The binding site on this target, a Sigma-70 family RNA polymerase sigma factor from Paenibacillaceae, posed a problem of mixed chemistry. Methionines, leucines and aromatic rings lay among charged and polar groups on a mostly helical surface, so a binder had to cover greasy side chains without leaving buried charges unpaired.

The target sequence: MSLLFLSACENDDDKIYMTDLYERYYPLMKKKACSIVQDYEVVDDLIQEAFLKLIPKISLLRSLSCYKTTSYIVNTIKHVAIDHIRKKARLSNHVYTGLDDDLAEQIPDFQAATEENYMKTEECEALEKAMFQLSERDRTLLYFKYNMEMGDQQIGDLLNIPTRHVRQYVARARHRALHILSEKGEYHV

The starting design, a 65-residue minibinder of two helices joined by a loop: SDKEILKEIAKLEQKLAGFPLMEEMIESSGSFSPEQKKKLEDIAEKAKEKYEKRLDKLIEKLMKD

Predicted complex (target, then binder):
Amino acid sequence: MSLLFLSACENDDDKIYMTDLYERYYPLMKKKACSIVQDYEVVDDLIQEAFLKLIPKISLLRSLSCYKTTSYIVNTIKHVAIDHIRKKARLSNHVYTGLDDDLAEQIPDFQAATEENYMKTEECEALEKAMFQLSERDRTLLYFKYNMEMGDQQIGDLLNIPTRHVRQYVARARHRALHILSEKGEYHV
Amino acid sequence: SDKEILKEIAKLEQKLAGFPLMEEMIESSGSFSPEQKKKLEDIAEKAKEKYEKRLDKLIEKLMKD
Repeated sequence: MSLLFLSACENDDDKIYMTDLYERYYPLMKKKACSIVQDYEVVDDLIQEAFLKLIPKISLLRSLSCYKTTSYIVNTIKHVAIDHIRKKARLSNHVYTGLDDDLAEQIPDFQAATEENYMKTEECEALEKAMFQLSERDRTLLYFKYNMEMGDQQIGDLLNIPTRHVRQYVARARHRALHILSEKGEYHV
Repeated sequence: SDKEILKEIAKLEQKLAGFPLMEEMIESSGSFSPEQKKKLEDIAEKAKEKYEKRLDKLIEKLMKD
């Protein structure tokens, strides 16, 4: 694969950095782009375009944690792929088909191991460990309440808990999670 | 400021990072009916979309300046 975007780098240090990013993130970007576009022949071109958009932001990227860098890169390829679909829809029939999920499943699962390299900071590891030390009930309550932003009635209906008690159960689960985090002294907020 | 934007990005990333475990929990659970699983999947997709939109806007602000 030719790395044509490197010609846009101002110096050798930036070329080395962008080459490292490309090699590290190419499998994830390919998986993400393939989940969005049906025309797999353009995926490598979209990744090159994404990297061209990243070059002006090298100073920002260098300042980000591994997880935040991953998010930035994934969202960049997502925007590039969506823009490609919008341009294609304007040129053809203006209708986006719903077949992307089936096509995405045909893409090789390229790789949990590569994604693991992107995900870990000490803060993320501490939070994961604290969540796993909670009971399944406490984890479920916190996920439903805070990650999924469910209302107390919805939570109560799903877990067979009277709605008037859900607030109390969530508060207790939150307290237990905070206690675990404070005991380890590892959570930075 | 860029510091505040990065802090909000980190919060959204933490929320998004919880969804793979949560989705596995929902799929593997014997406690939820198929109708409840579908409802939970819809709720999870809406929450992910909301966080991803917010994340996109924050990253766009950083990319402009």

All structures and effects on binding were computed rather than measured, resting on how a predictive model judged each interface.

At the start, binder Phe32 in the loop and Leu40, Ile43 and Ala47 in helix 2 covered a hydrophobic patch formed by target Phe144, Met148, Met150, Leu158 and Leu159. Beside it, binder Tyr51 made hydrogen bonds, and binder Lys15 and Lys50 paired with target Glu149.

## Round 1: L16F+L62F

Binder Leu16 in helix 1 only grazed target Tyr67, and Leu62 in helix 2 had no steady partner. Replacing both with phenylalanine brought a predicted loss against the starting design. The variant could not be placed with confidence, so contacts could not show which ring was responsible.

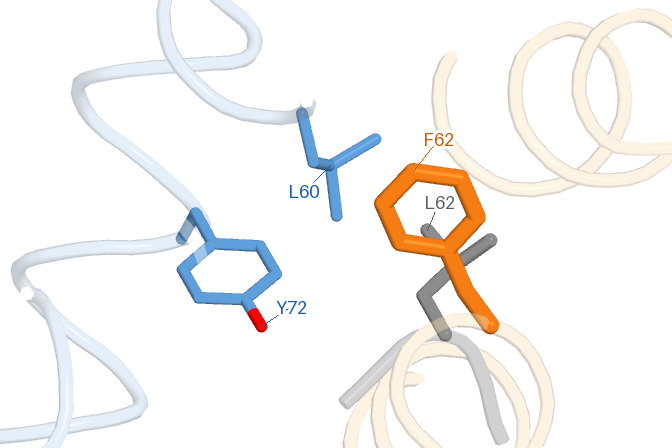
L62F near target Leu60 and Tyr72, with the variant laid onto the earlier pose (old side chain gray, new one orange, target residues blue). Each close-up shows one of several predicted models, with close polar atoms joined by dashes; some don't hold up in repeat predictions, and the text doesn't count them.

## Round 2: I43F

Binder Ile43 in helix 2 rested on target Met148 and Met150. With phenylalanine there, the design was a poorer predicted binder. No reliable pose emerged, but the ring may have been too bulky for a spot that accommodated a compact, branched side chain.

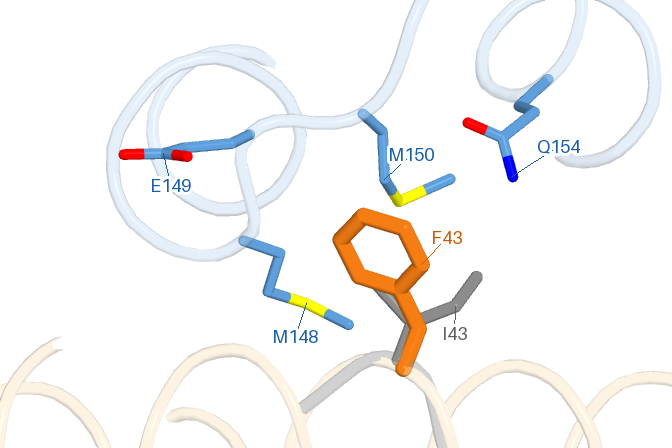
I43F laid onto the earlier pose, beside target Met148, Glu149, Met150 and Gln154.

## Round 3: D56F+L62M

Neither Asp56 nor Leu62, both in binder helix 2, touched the target consistently. The changes were predicted to be tolerated, and the starting design remained the running best. In a shifted pose, Met62 lay against target Leu28 and made a backbone hydrogen bond to target Lys31, showing that added contacts need not bring a net benefit.

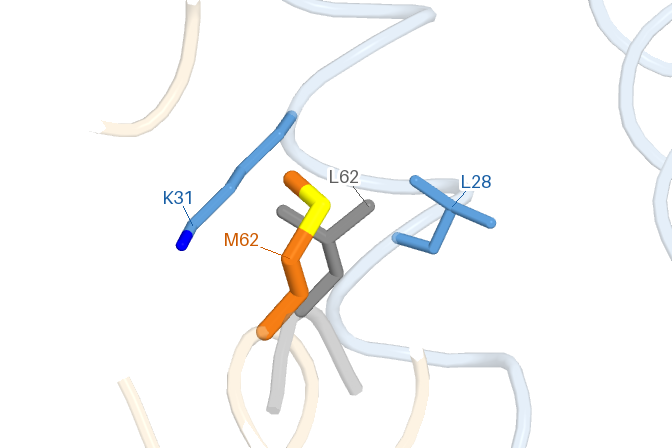
L62M with target Leu28 and Lys31, the old binder laid onto the new pose.

## Round 4: A10T+L55I

Binder Ala10 in helix 1 and Leu55 in helix 2 also lacked steady contacts. The modelled interface improved, and this variant became the running best. The pose shifted, yet neither new residue gained a stable partner, so their contacts did not explain the result. Threonine and isoleucine both branch close to the backbone, which might have altered how the helices sat together.

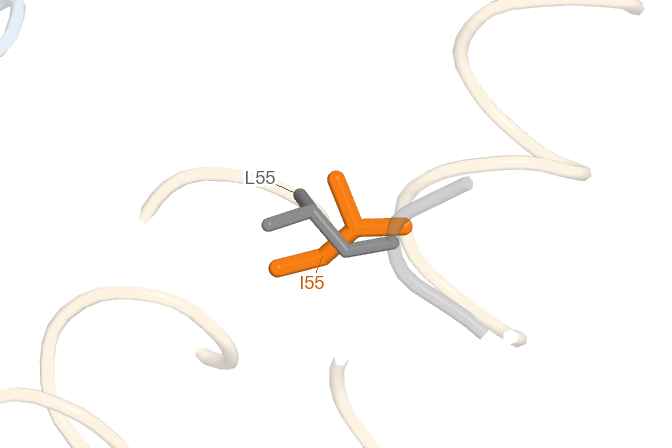
L55I, the old binder laid onto the new pose, with no target residue near enough to draw.

## Round 5: E23M+E45Y

These changes replaced two binder glutamates: Glu23 in helix 1, which brushed target Tyr143, and Glu45 in helix 2, which had no regular contact. A large predicted loss followed, with no dependable pose. Trading two helix-friendly charges for large, less soluble groups may have unsettled the binder, though their effects could not be separated.

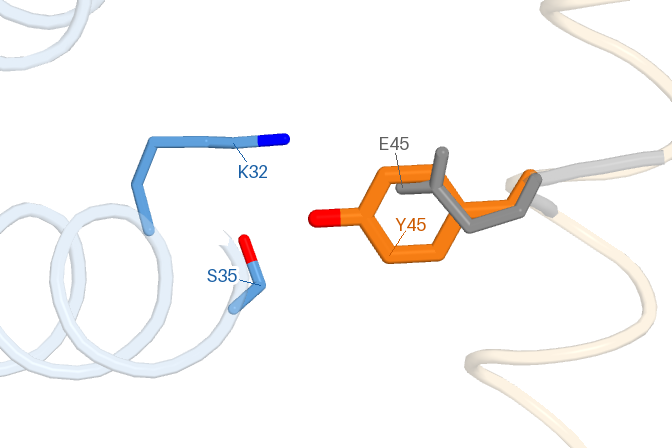
E45Y laid onto the earlier pose, near target Lys32 and Ser35.

## Round 6: G18M

Binder Gly18 in helix 1, having no side chain, made only glancing contact with target Tyr143 and Asn147. Methionine gave a predicted gain and was carried forward. It reached target Leu127, Met131 and Asn147, probably filling a partly hydrophobic space that glycine had left empty. Elsewhere, binder Ala17 settled against target Cys66, while binder Lys15 lost its salt bridge to target Glu149, apparently an affordable price.

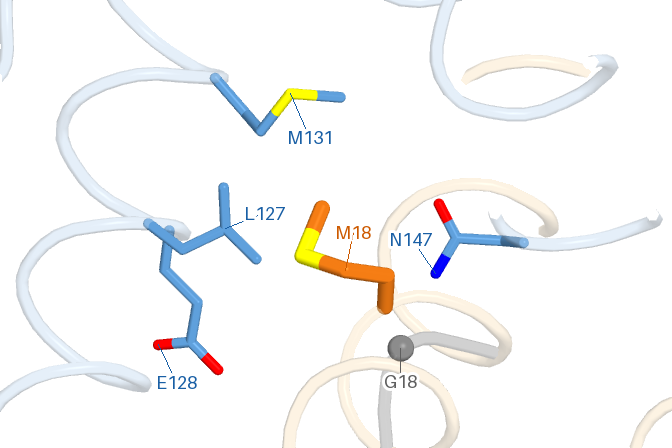
G18M among target Leu127, Glu128, Met131 and Asn147.

## Round 7: K7R

Binder Lys7 in helix 1 had no persistent contact with the target. Arginine left predicted binding about the same and was not kept. It found no partner either, as might be expected when one positive side chain replaces another without engaging the interface.

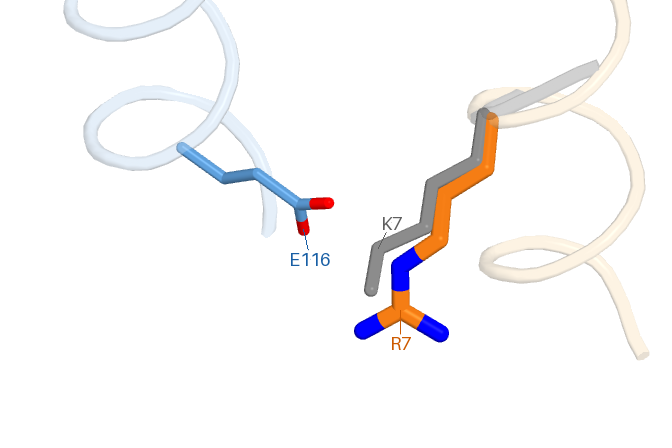
K7R near target Glu116, the old binder laid onto the new pose.

## Round 8: T10A+S31M

In the running best, binder Thr10 in helix 1 skimmed target Thr121 and Glu123, and Ser31 in the loop skimmed target Glu136. The pair made no appreciable predicted difference and was set aside. Ala10 had no steady contact, Met31 leaned on target Glu136, and binder Gln14 lost a hydrogen bond to target Glu123. Either threonine mattered little in this pose, or small effects cancelled.

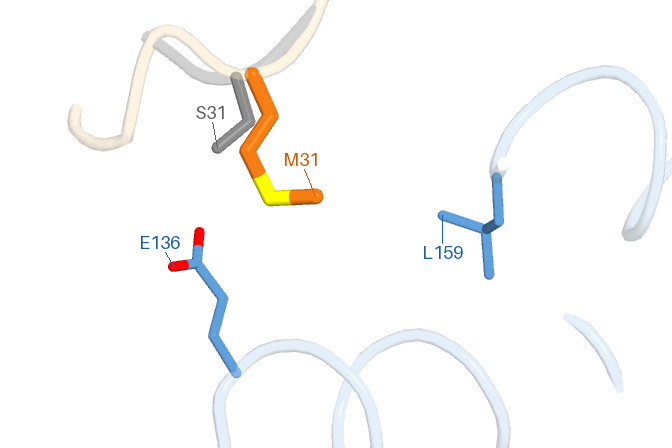
S31M with target Glu136 and Leu159, the old binder laid onto the new pose.

## Round 9: P20I+L40I+Y51R

Binder Pro20 in helix 1 touched target Thr70, and Leu40 in helix 2 sat on target Phe144 and Met148. Binder Tyr51, also in helix 2, lay against target Asn147 and Glu149, hydrogen bonding to Glu149 and to the backbone of Tyr146 and Asn147. The three changes were predicted to be severely damaging.

The pose shifted, with Ile20 meeting target Leu28 and Thr70, and Ile40 trading target Met148 for Leu158. Arg51 formed a salt bridge with target Glu149 and kept the Asn147 backbone bond, but lost the Tyr146 bond and the ring's packing. A charge pair may have been a poor substitute for that fit, although either isoleucine could have contributed.

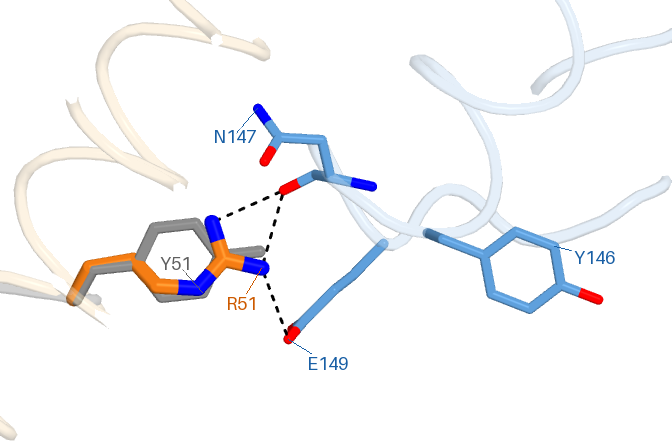
Y51R with target Tyr146, Asn147 and Glu149, the old binder laid onto the new pose.

## Round 10: A17R+S31M

Binder Ala17 in helix 1 nestled against target Cys66 and Tyr67, while Ser31 in the loop scarcely reached target Glu136. Predicted binding held level, and the running best stood. In a new pose, Arg17 paired with target Glu128 and Met31 contacted Glu136. Losses elsewhere may have offset these, including binder Leu16 leaving target Tyr67 and binder Met18 leaving target Leu127.

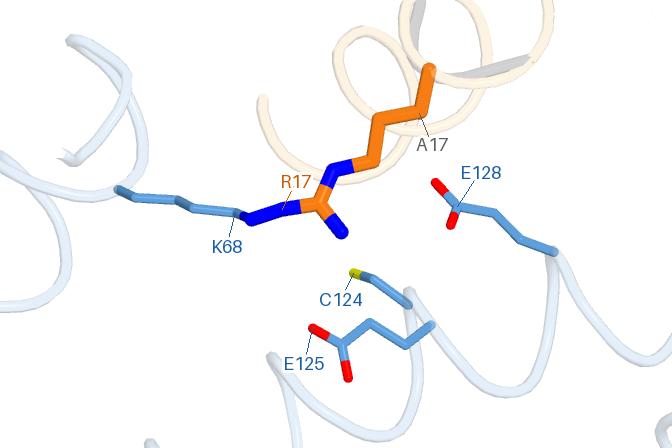
A17R near target Lys68, Cys124, Glu125 and Glu128, the old binder laid onto the new pose.

## Round 11: Y51E+E52S

In helix 2, binder Tyr51 held its network with target Tyr146, Asn147 and Glu149, and its neighbour Glu52 grazed target Tyr67. The modelled interface deteriorated. The pose moved, Ser52 had no steady partner, and Glu51 placed a negative charge close to target Glu149. Repulsion and the missing tyrosine network were the likely causes, consistent with round 9, though neither round changed Tyr51 alone.

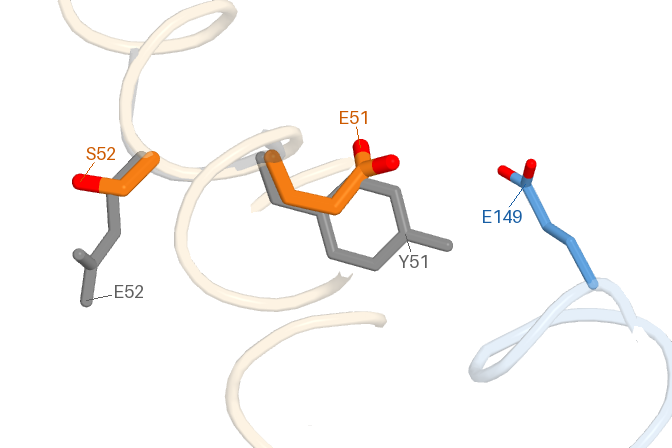
Y51E+E52S with target Glu149, the old binder laid onto the new pose.

## Round 12: E13L+A17R+I59M

In binder helix 1, Glu13 lightly touched target Ser65 and Tyr67, and Ala17 rested on target Cys66 and Tyr67. Ile59 in helix 2 had no settled contact. The combination was a better predicted binder and became the running best.

The binder repositioned, bringing Leu13 onto target Tyr25 and Leu28, and Met59 onto target Leu28, Lys32 and Val74. Arg17 formed salt bridges with target Asp20 and Glu128, despite the nearby positive charge of target Arg24. Binder Leu6 and Lys7 also gained contact with target Tyr67. Since A17R had brought no net benefit in round 10, the new hydrophobic cluster around target Leu28 plausibly mattered, alone or together with the arginine.

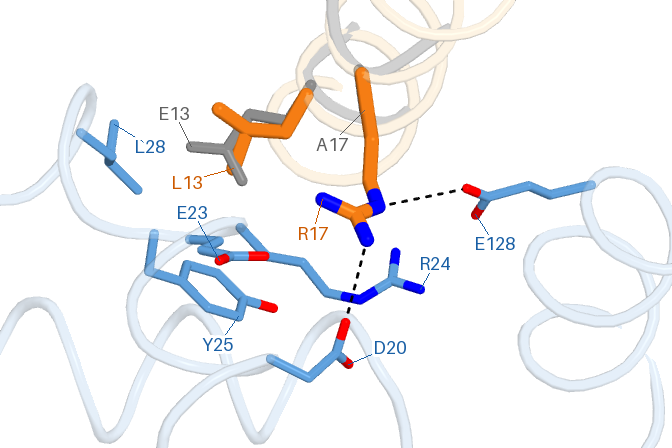
E13L+A17R with target Asp20, Arg24, Tyr25, Leu28 and Glu128, the old binder laid onto the new pose.

## Round 13: Q14K+R17Q+I26W

Along binder helix 1, Gln14 touched target Cys124, Arg17 bridged target Asp20 and Glu128, and Ile26 lay on target Tyr143. The result was a much poorer predicted binder.

Lys14 took over the pairing with target Glu128, Gln17 hydrogen bonded to the backbone of target Arg24, and Trp26 engaged target Thr140, Tyr143 and Phe144. However, the Asp20 bridge disappeared, and binder Met18, Phe19 and Phe32 lost contact with target Met131, Asn147 and Leu158, respectively. The missing arginine or the tryptophan's bulk may have loosened the surrounding fit.

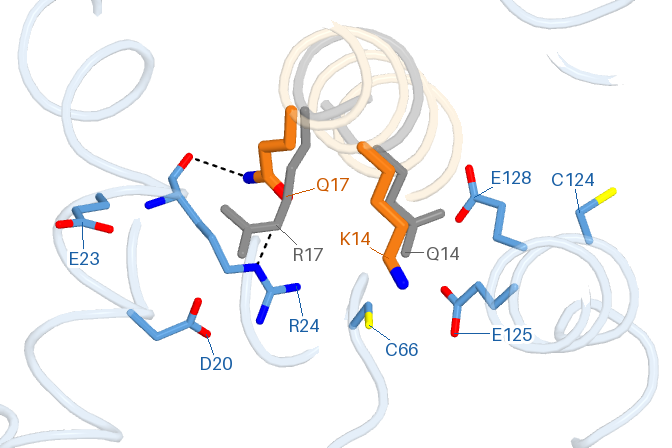
Q14K+R17Q near target Asp20, Arg24, Cys124 and Glu128.

## Round 14: K7A+E52P+M63A

Binder Lys7 in helix 1 now lay on target Tyr67, near the like charge of target Lys120. In helix 2, Glu52 brushed target Lys31, and Met63 brushed target Lys32 and Ser35. The modelled interface deteriorated sharply, leaving no trustworthy pose. Proline was the chief suspect, because it lacks the backbone hydrogen needed within a helix, but its effect was not isolated.

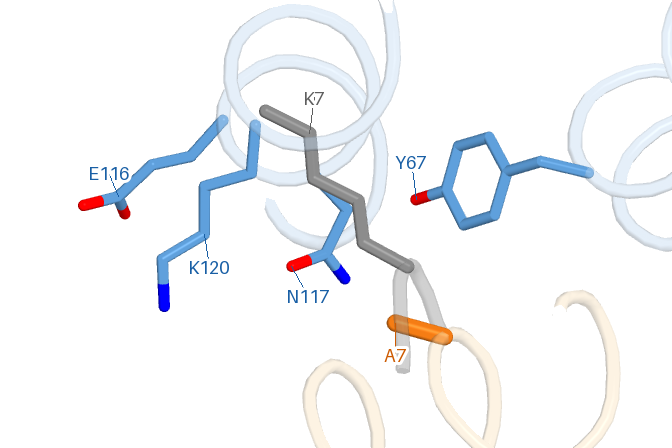
K7A with target Tyr67, Glu116, Asn117 and Lys120.

## Round 15: K7R+M18Q

In helix 1, binder Lys7 touched target Tyr67, while Met18 sat among target Glu128, Met131, Phe132 and Asn147. These changes were predicted to be damaging. Arg7 had no steady contact, Gln18 retained only Asn147, and binder Leu13 slipped off target Leu28. Glutamine resembles methionine in length but is polar, so it probably suited the hydrophobic pocket less well. K7R, though tolerated earlier, now had a contact to lose and may have shared the blame.

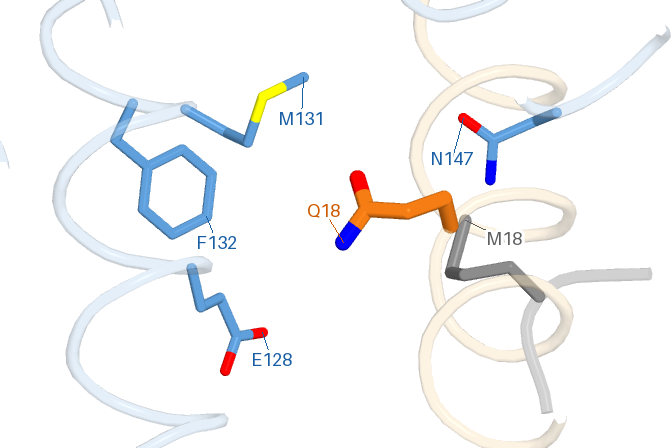
M18Q among target Glu128, Met131, Phe132 and Asn147.

## Round 16: E60D

Binder Glu60 in helix 2 had no lasting target contact. Shortening it to aspartate was predicted to be neutral, and the change was not adopted. Asp60 kept the charge and likewise had no partner, while binder Ala47 lost contact with target Met148 at no evident cost.

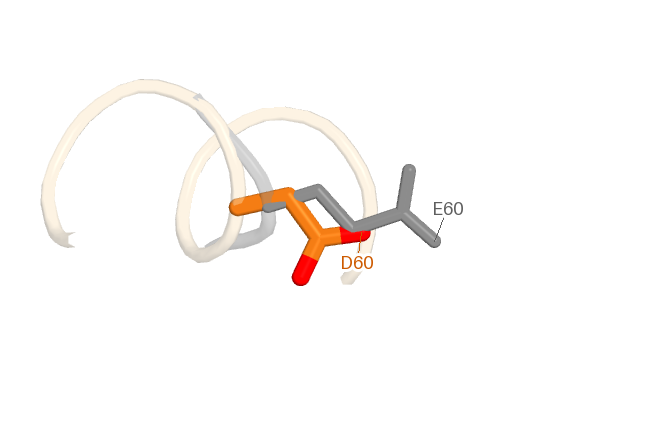
E60D, with no target residue close enough to draw.

## Round 17: Q14N+M63A

Binder Gln14 in helix 1 leaned on target Cys124, and Met63 in helix 2 just reached target Lys32 and Ser35. The pair was predicted to be advantageous and joined the running best. Asn14 hydrogen bonded to target Arg24, Ala63 had no steady contact, and binder Arg17 gained packing against target Glu23. The shorter amide may have fitted this polar region better, although a contribution from M63A could not be excluded.

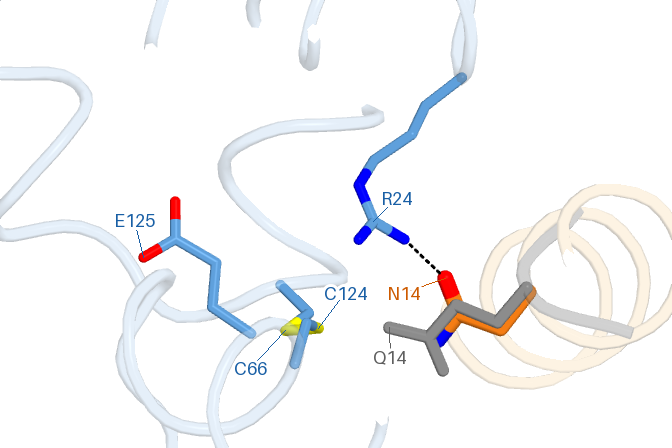
Q14N with target Arg24, Cys66, Cys124 and Glu125.

## Round 18: I9S

Binder Ile9 in helix 1 pressed against target Leu28. Serine produced a predicted loss and was discarded. It made no stable contact, and binder Arg17 stopped packing against target Glu23. A small polar side chain probably left target Leu28 less well covered.

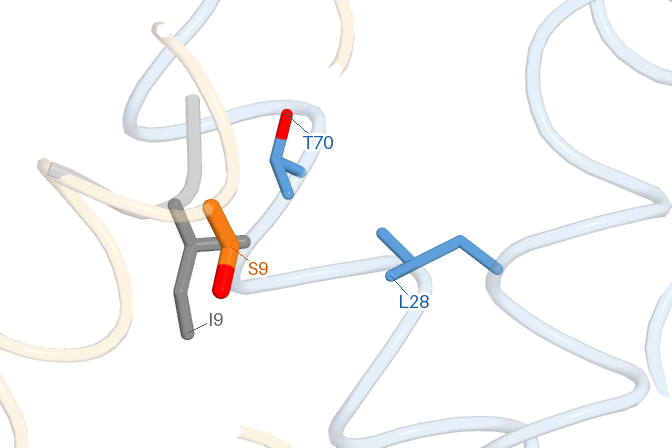
I9S near target Leu28 and Thr70.

## The resulting design and what the target favored

The overall best was the design from round 17, carrying A10T+E13L+Q14N+A17R+G18M+L55I+I59M+M63A. It was a far better predicted binder than the start, with a confidently modelled interface.

Its sequence: SDKEILKEITKLLNKLRMFPLMEEMIESSGSFSPEQKKKLEDIAEKAKEKYEKRIDKLMEKLAKD

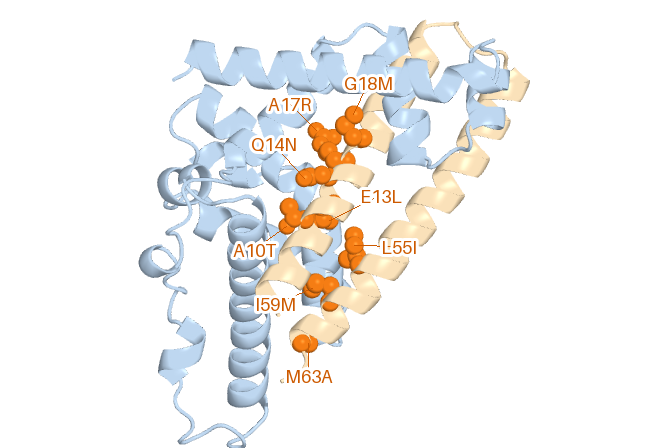
The whole final complex, with the target pale blue, the binder pale orange and side chains that differ from the start as orange spheres.

The predictions favored hydrophobic side chains in three areas. Binder Ile9, Leu13 and Met59 surrounded target Leu28; binder Met18, Leu21 and Met22 covered the region around target Met131 and Phe132; and binder Phe32, Leu40 and Ile43 occupied the patch around target Phe144 and Met148. Single changes gave the clearest evidence, favoring isoleucine over serine at binder position 9, methionine over glycine at 18, and isoleucine over phenylalanine at 43.

Around these areas, the predictions favored matched polar partners: binder Tyr51 against the backbone of target Tyr146 and Asn147, binder Arg17 facing target Asp20 and Glu23, and binder Asn14 reaching target Arg24. These preferences rested on combined changes and were less certain, as were the warnings against an acid at binder position 51, a polar residue at 18, proline within helix 2, and large uncharged replacements for binder Glu23 and Glu45. Overall, the predictions favored keeping all three hydrophobic areas covered and the Tyr51 network intact over simply adding contacts.